# Designing a minibinder against chorismate pyruvate-lyase

The surface this binder covers on chorismate pyruvate-lyase from Planctomycetia combines short helical stretches, acidic loops and the edge of a strand, with small hydrophobic patches among the charges. The binder has 64 residues. All structures and binding effects described here are computed, and none has been measured.

Target sequence: MPGPTELTRESSAAAQGFFEELASLFFSDIYRLGCFTPVAASELPPAYGALLAHDDHMTVTLEAHYDSLVDVQAVEERRGDDWYSRASVLTLQRSGTPVQFGLMRIDLDGLPAKARADIERQSAPLGRILIRNGLLREVEVLAFWRIDPGPILLERLGAASPIFGRSARILVDGRPAVALLEIVSPKISALE

Starting binder: MKTLSDFIYSITDEEFDNMTEEEAYDAFEEFLKENDFTPKEQKRMEKLAKKYLKIRFKLKEERQ

Structure prediction before any mutation:
Amino acid sequence: MPGPTELTRESSAAAQGFFEELASLFFSDIYRLGCFTPVAASELPPAYGALLAHDDHMTVTLEAHYDSLVDVQAVEERRGDDWYSRASVLTLQRSGTPVQFGLMRIDLDGLPAKARADIERQSAPLGRILIRNGLLREVEVLAFWRIDPGPILLERLGAASPIFGRSARILVDGRPAVALLEIVSPKISALE
Amino acid sequence: MKTLSDFIYSITDEEFDNMTEEEAYDAFEEFLKENDFTPKEQKRMEKLAKKYLKIRFKLKEERQ
């Protein structure tokens, strides 16, 4: 698997189906999110590259960049017998400014009971729950997207075109368990 | 493989409350020494950790 900084436009394009499958859980018309164009890591503006082109969880990176802790605000949640999913916005505690819109689906099958309960209760950000439960995990970045925002992203993140995001998955004990779409805010100073 | 999130989230809020800023940076330096990061990865982690810890200790001072 190539590292995040080595992703090509072709690599990102190969994840189109992964992105569409995740987005379709929440939106019957996925184009209401926007127009997503696959891009290479080298095509990310530097500030977006710093936020997206790494193989770690997003929360600490965003908090360091924006000089503020974040809160998670669930926009929509869905649950089944062995899965949990949500659409959410991360907002800065300092100002309430939205900085990330995210989609997540997790397969709960095979997770320890405590980890499953913590996820379903939304007791902490997903990365913190996984780490504190001692789970072996790996974040794999699959794609970068240049995004012309549609009405959902305009409402949740504010207007700026283009904005950027990533598709990623998390392996838990070597099994792909989490699907992610993580779209970051246009309020990055380098955008001006 | 260990990441910056592993370091940060291994420390509970109670543990942060009982640490000095110097102790937190020392713990981070030990984390770097115990993991075989590339120089580029280490430089990124150092920049982010410095900013993150500054946030947490500023908030701690404001509560006390």

Binder helix 1 and its flanking loops meet target D56, H57, V60, G127, R128, I131, R132 and R137. Binder helix 4 runs past target H54, T61, E63, A64, D67 and L69. Each variant makes one replacement in the template, the best design so far, and is compared with it.

## I55H

What happens when histidine replaces I55 in binder helix 4?

Result: The variant is expected to be a much weaker binder. Isoleucine rests against target D67 and L69, whereas histidine yields no reliable model of the complex. A polar ring may be a poor partner for L69.

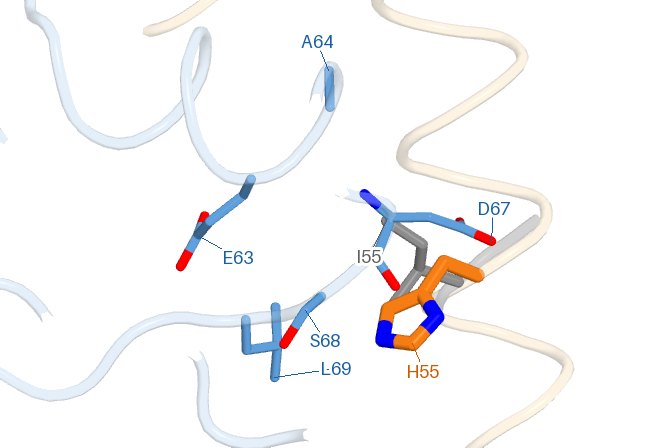
I55H near target D67 and L69, with the old side chain gray, the new one orange and target residues blue. In every panel, a dashed line is a polar contact in that particular model; some don't hold up in repeat predictions, and the text doesn't count them.

## T3H

How does histidine fare at T3, in the loop before binder helix 1?

Result: It is predicted to weaken binding greatly. Threonine hydrogen-bonds to target D56. Histidine still touches D56 but bonds to D55 instead, and binder R44 loses its hydrogen bond to target T61. The new bonds apparently cannot make up for the old.

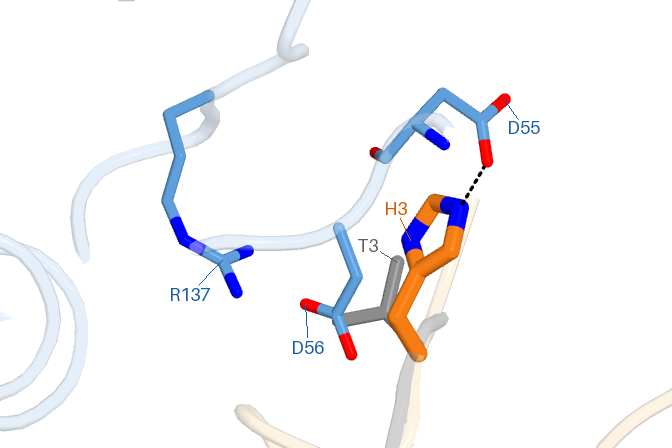
T3H beside target D55 and D56.

## I8A

What follows from shortening I8 in binder helix 1 to alanine?

Result: The complex is predicted to be destabilized. Both residues touch target V60, but alanine probably covers it less fully. Binder Y52 also shifts its contact from target E63 to V60.

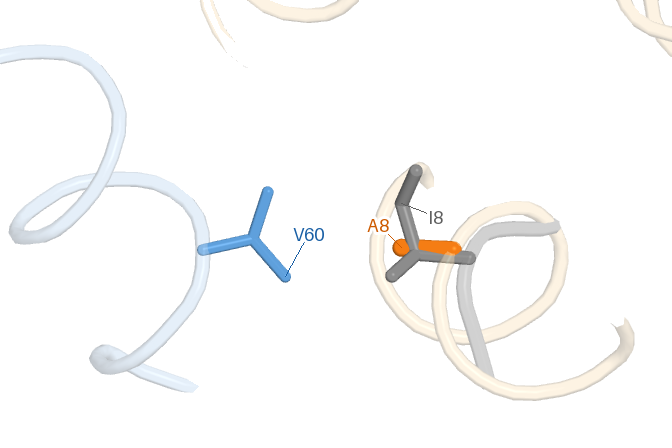
I8A beside target V60.

## L4I

How does isoleucine compare with L4 in binder helix 1?

Result: The variant is predicted to bind far more weakly. Leucine lies against target V60 while its backbone hydrogen-bonds to D56. Isoleucine gives no dependable placement of the binder, perhaps because branching nearer the backbone fits poorly here.

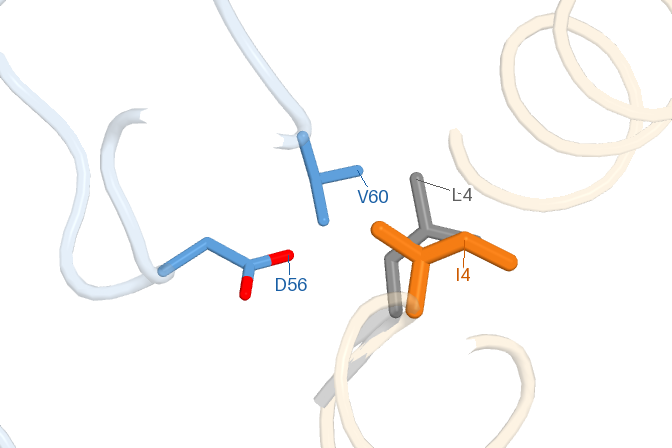
L4I near target D56 and V60.

## I11Q

What does glutamine do at I11, in the loop after binder helix 1?

Result: A weaker binder is expected. The backbone hydrogen bond to target R132 survives, while binder R56 loses contact with target L69. The local contacts do not explain the decline.

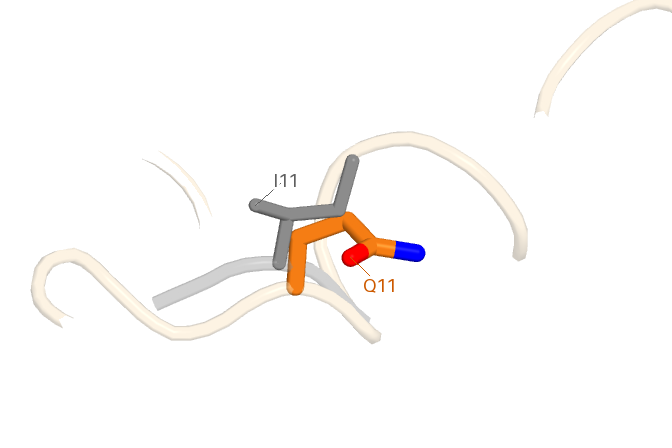
I11Q, with no target residue close enough to be drawn.

## E41K

What is the effect of reversing the charge at E41 in binder helix 4?

Result: The replacement is predicted to strengthen binding. Glutamate has no consistent target contact, whereas lysine forms a salt bridge with target D55. A positive charge plausibly suits this acidic loop better. E41K enters the template.

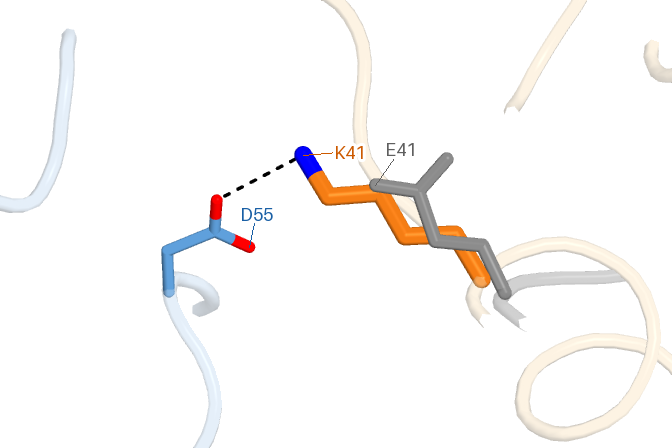
E41K beside target D55.

## Y9A

How does alanine perform in place of Y9 in binder helix 1?

Result: It is predicted to destabilize the complex severely. Tyrosine spans target V60, G127, R128 and I131, and alanine reaches only I131. The backbone hydrogen bond to R132 remains, suggesting that the ring's broad coverage is what matters.

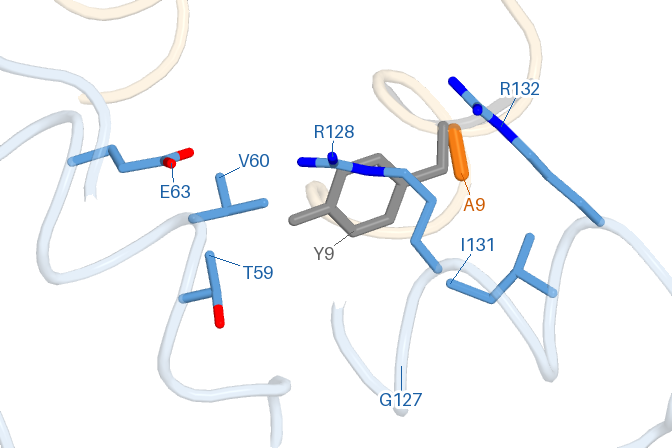
Y9A among target V60, G127, R128, I131 and R132.

## K41A

What happens when binder K41 becomes alanine?

Result: The variant is predicted to bind more weakly. The salt bridge to target D55 disappears, as does contact between binder Y9 and target G127. This suggests that lysine contributes something beyond removing the original negative charge.

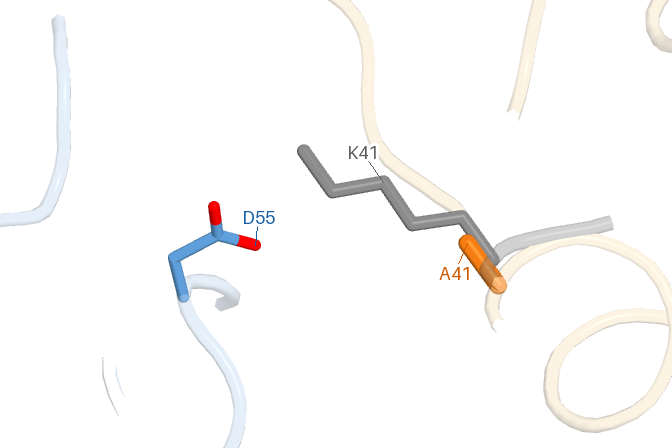
K41A near target D55.

## L4F

How does phenylalanine fare at binder L4?

Result: A much weaker binder is expected. Position 4 keeps its contacts with target D56 and V60, but binder I8 leaves V60 and binder L48 leaves target A64. The larger ring may hold the surfaces apart. Together with L4I, this points to a need for leucine's particular shape.

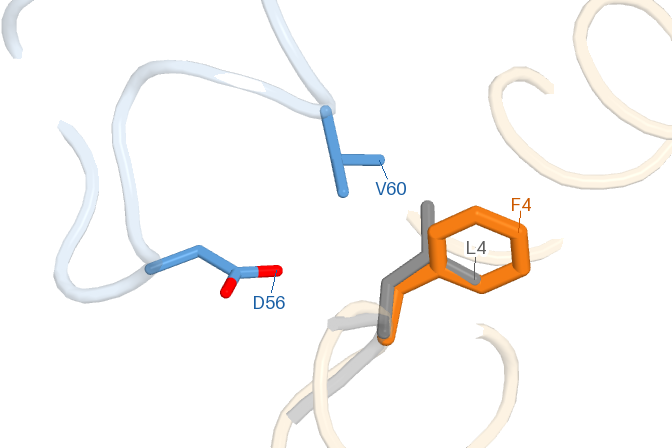
L4F near target D56 and V60.

## K40S

What does serine do in place of K40 in binder helix 4?

Result: Predicted binding is essentially unchanged. Lysine only grazes target T5, and serine makes no lasting contact, so there seems little to lose. The template keeps K40.

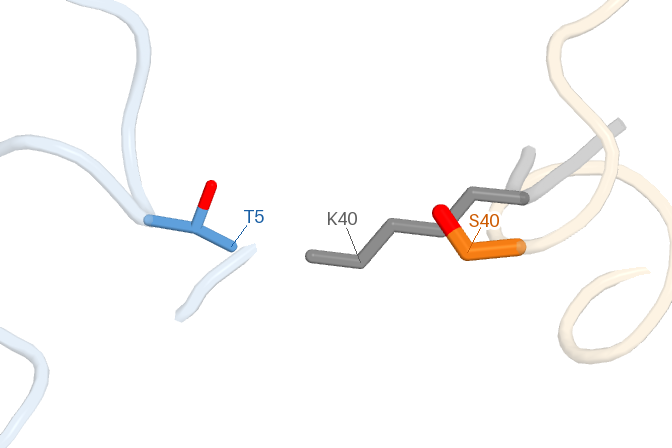
K40S near target T5.

## R44Y

How does tyrosine compare with R44 in binder helix 4?

Result: It is predicted to weaken binding sharply. Both residues lie against target H54, but only arginine hydrogen-bonds to T61. The rigid ring probably cannot reproduce arginine's reach and bonding geometry.

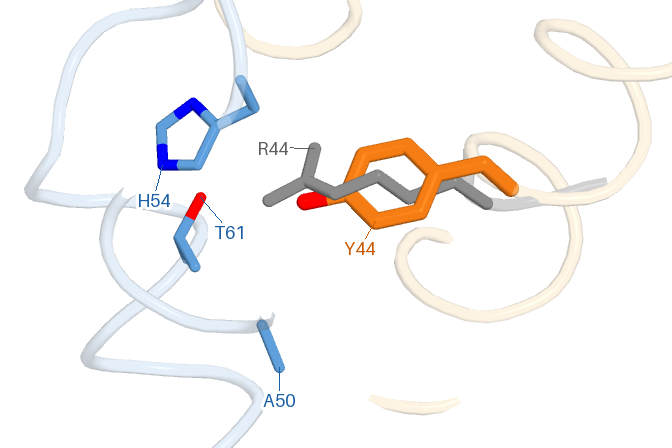
R44Y near target A50, H54 and T61.

## K41H

What follows when histidine replaces binder K41?

Result: The variant is expected to be a far weaker binder, and its position on the target becomes uncertain. Shorter and mostly uncharged, histidine is unlikely to match lysine's salt bridge to target D55. That alone does not explain why it fares worse than alanine.

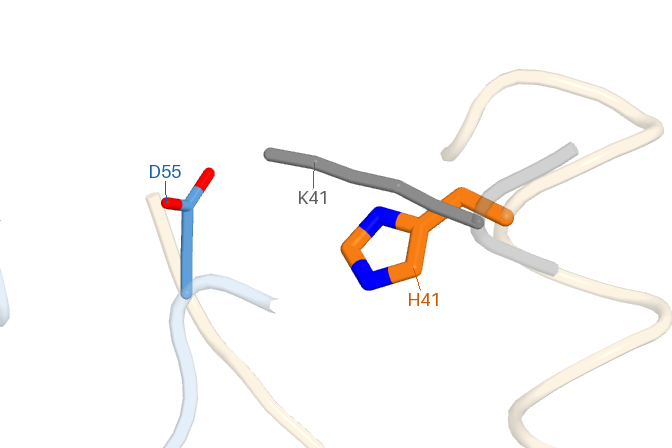
K41H near target D55.

## S5K

What is the effect of lysine at S5 in binder helix 1?

Result: The complex is predicted to be greatly destabilized. Serine hydrogen-bonds to target D56 through both backbone and side chain, and touches H57. Lysine gives no convincing bound arrangement. Despite its complementary charge, it may be too long for this spot.

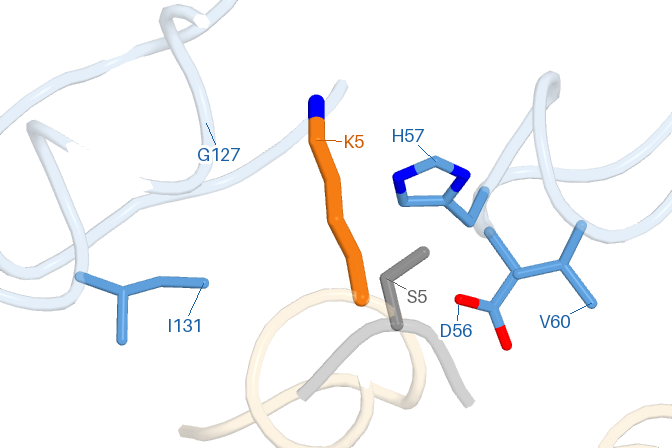
S5K among target D56, H57, V60, G127 and I131.

## I11A

How does alanine fare at binder I11?

Result: The variant is predicted to bind much more weakly. The backbone bond to target R132 persists, and binder D13 gains a salt bridge to it. Binder Y9 gains a hydrogen bond to target E63 but leaves G127. Since glutamine also fares poorly, isoleucine may support the binder's own shape, though the contacts do not establish this.

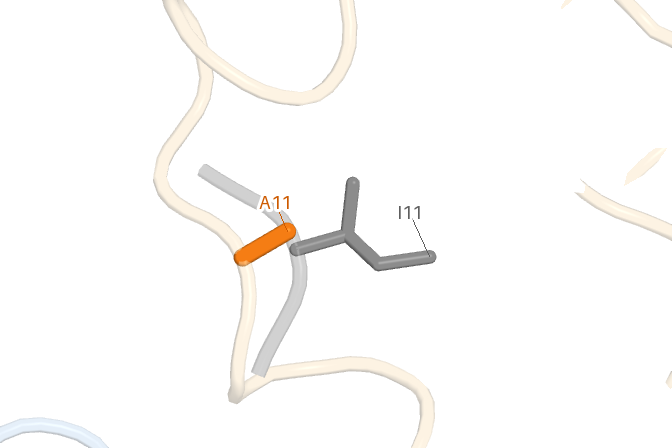
I11A, with no target residue near enough to be drawn.

## K51E

What happens when K51 in binder helix 4 becomes glutamate?

Result: Binding is predicted to weaken drastically. Lysine rests on target A64, while glutamate leaves the binder without a trustworthy placement. Repulsion from the acidic target residues E63 and D67 is one possible cause.

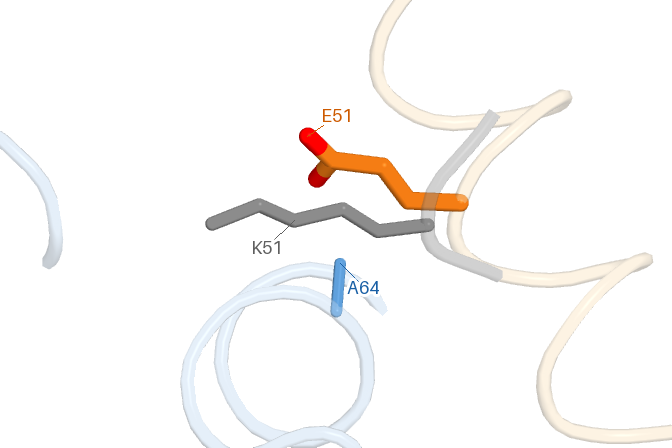
K51E near target A64.

## T3R

How does arginine perform at binder T3?

Result: A far weaker binder is expected. Threonine hydrogen-bonds to target D56, but with arginine no credible complex emerges. As with histidine, a larger side chain seems unsuitable, even beside an acidic loop.

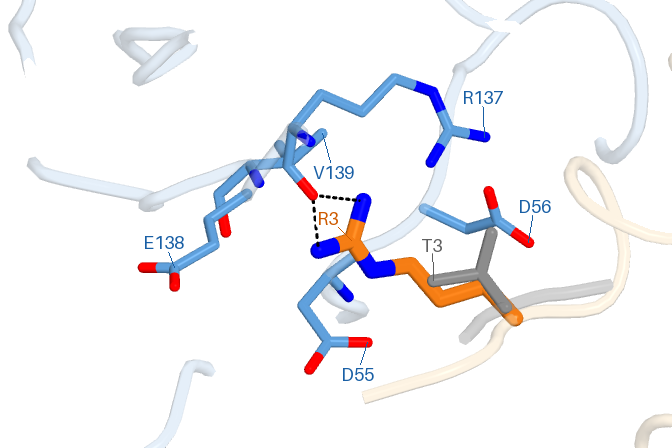
T3R near target D55, D56 and R137.

## K58R

What does arginine do in place of K58 in binder helix 4?

Result: It is predicted to stabilize the complex. Lysine has no persistent target contact, whereas arginine forms a salt bridge with target D67, and binder I55 gains contact with target S68. The charge is unchanged, so arginine's reach and broad tip probably make the difference. K58R joins E41K in the template.

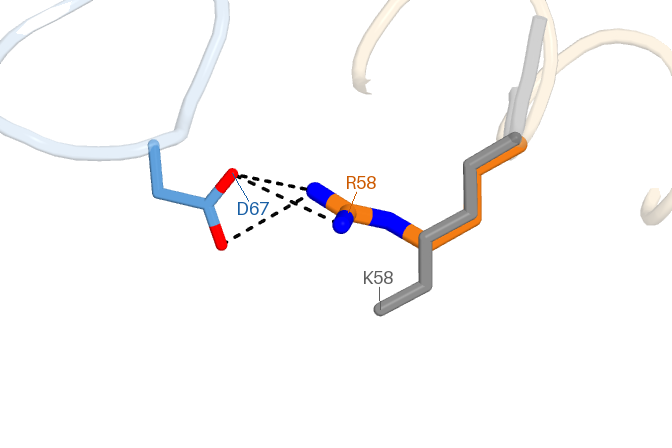
K58R beside target D67.

## I55L

How does leucine compare with binder I55?

Result: The variant is predicted to bind more tightly. Leucine keeps isoleucine's contacts with target D67 and S68, but both it and binder Y52 lose touch with target L69. These losses do not explain the gain. Leucine may simply suit the helix better while staying hydrophobic, unlike histidine. I55L enters the template.

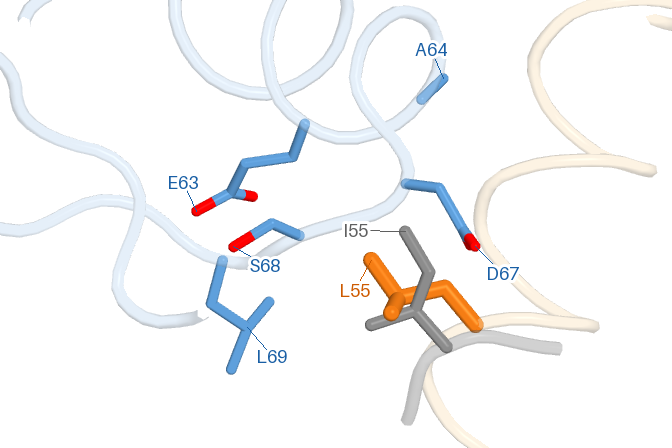
I55L near target D67, S68 and L69.

## The resulting design

The best design carries E41K, K58R and I55L. It is expected to be a much stronger binder than the starting design, and its interface is modelled with confidence.

Final binder: MKTLSDFIYSITDEEFDNMTEEEAYDAFEEFLKENDFTPKKQKRMEKLAKKYLKLRFRLKEERQ

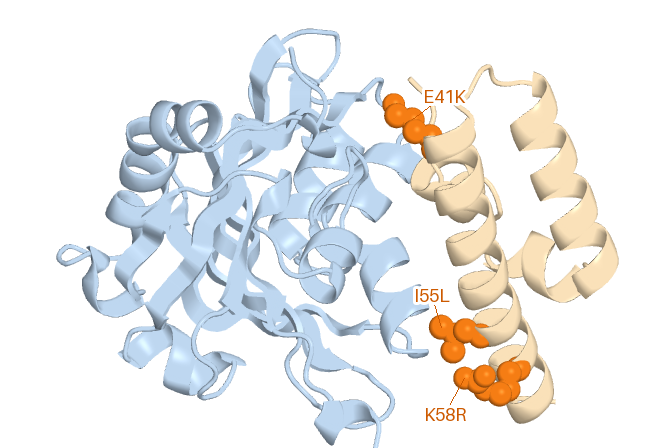
The whole final complex, with the target pale blue, the binder pale orange and side chains that differ from the start as orange spheres.

## What this target wants from a binder

Around helix 1, the predictions favor a close fit. Small hydroxyl side chains at binder T3 and S5 bond to target D56. Binder L4 and I8 cover target V60, and the large ring of Y9 extends from there to G127, R128 and I131. Isoleucine is also preferred at binder position 11, for reasons that remain unclear.

Along helix 4, the predictions favor long, positive side chains: binder K41 for target D55, R44 for H54 and T61, K51 over A64, and R58 for D67. Leucine is the best residue tried at binder position 55, while position 40 tolerates serine. Binder D6, L48, Y52 and L59 also contact the target, but their preferences are untested.

The predictions argue against bulk at binder positions 3 and 5, reshaping L4, shrinking I8 or Y9, and replacing I11 with alanine or glutamine. They also disfavor glutamate at 41 or 51, alanine at 41, histidine at 41 or 55, and tyrosine at 44. Positive charge appears to help only where the side chain has both the room and the reach to meet its partner.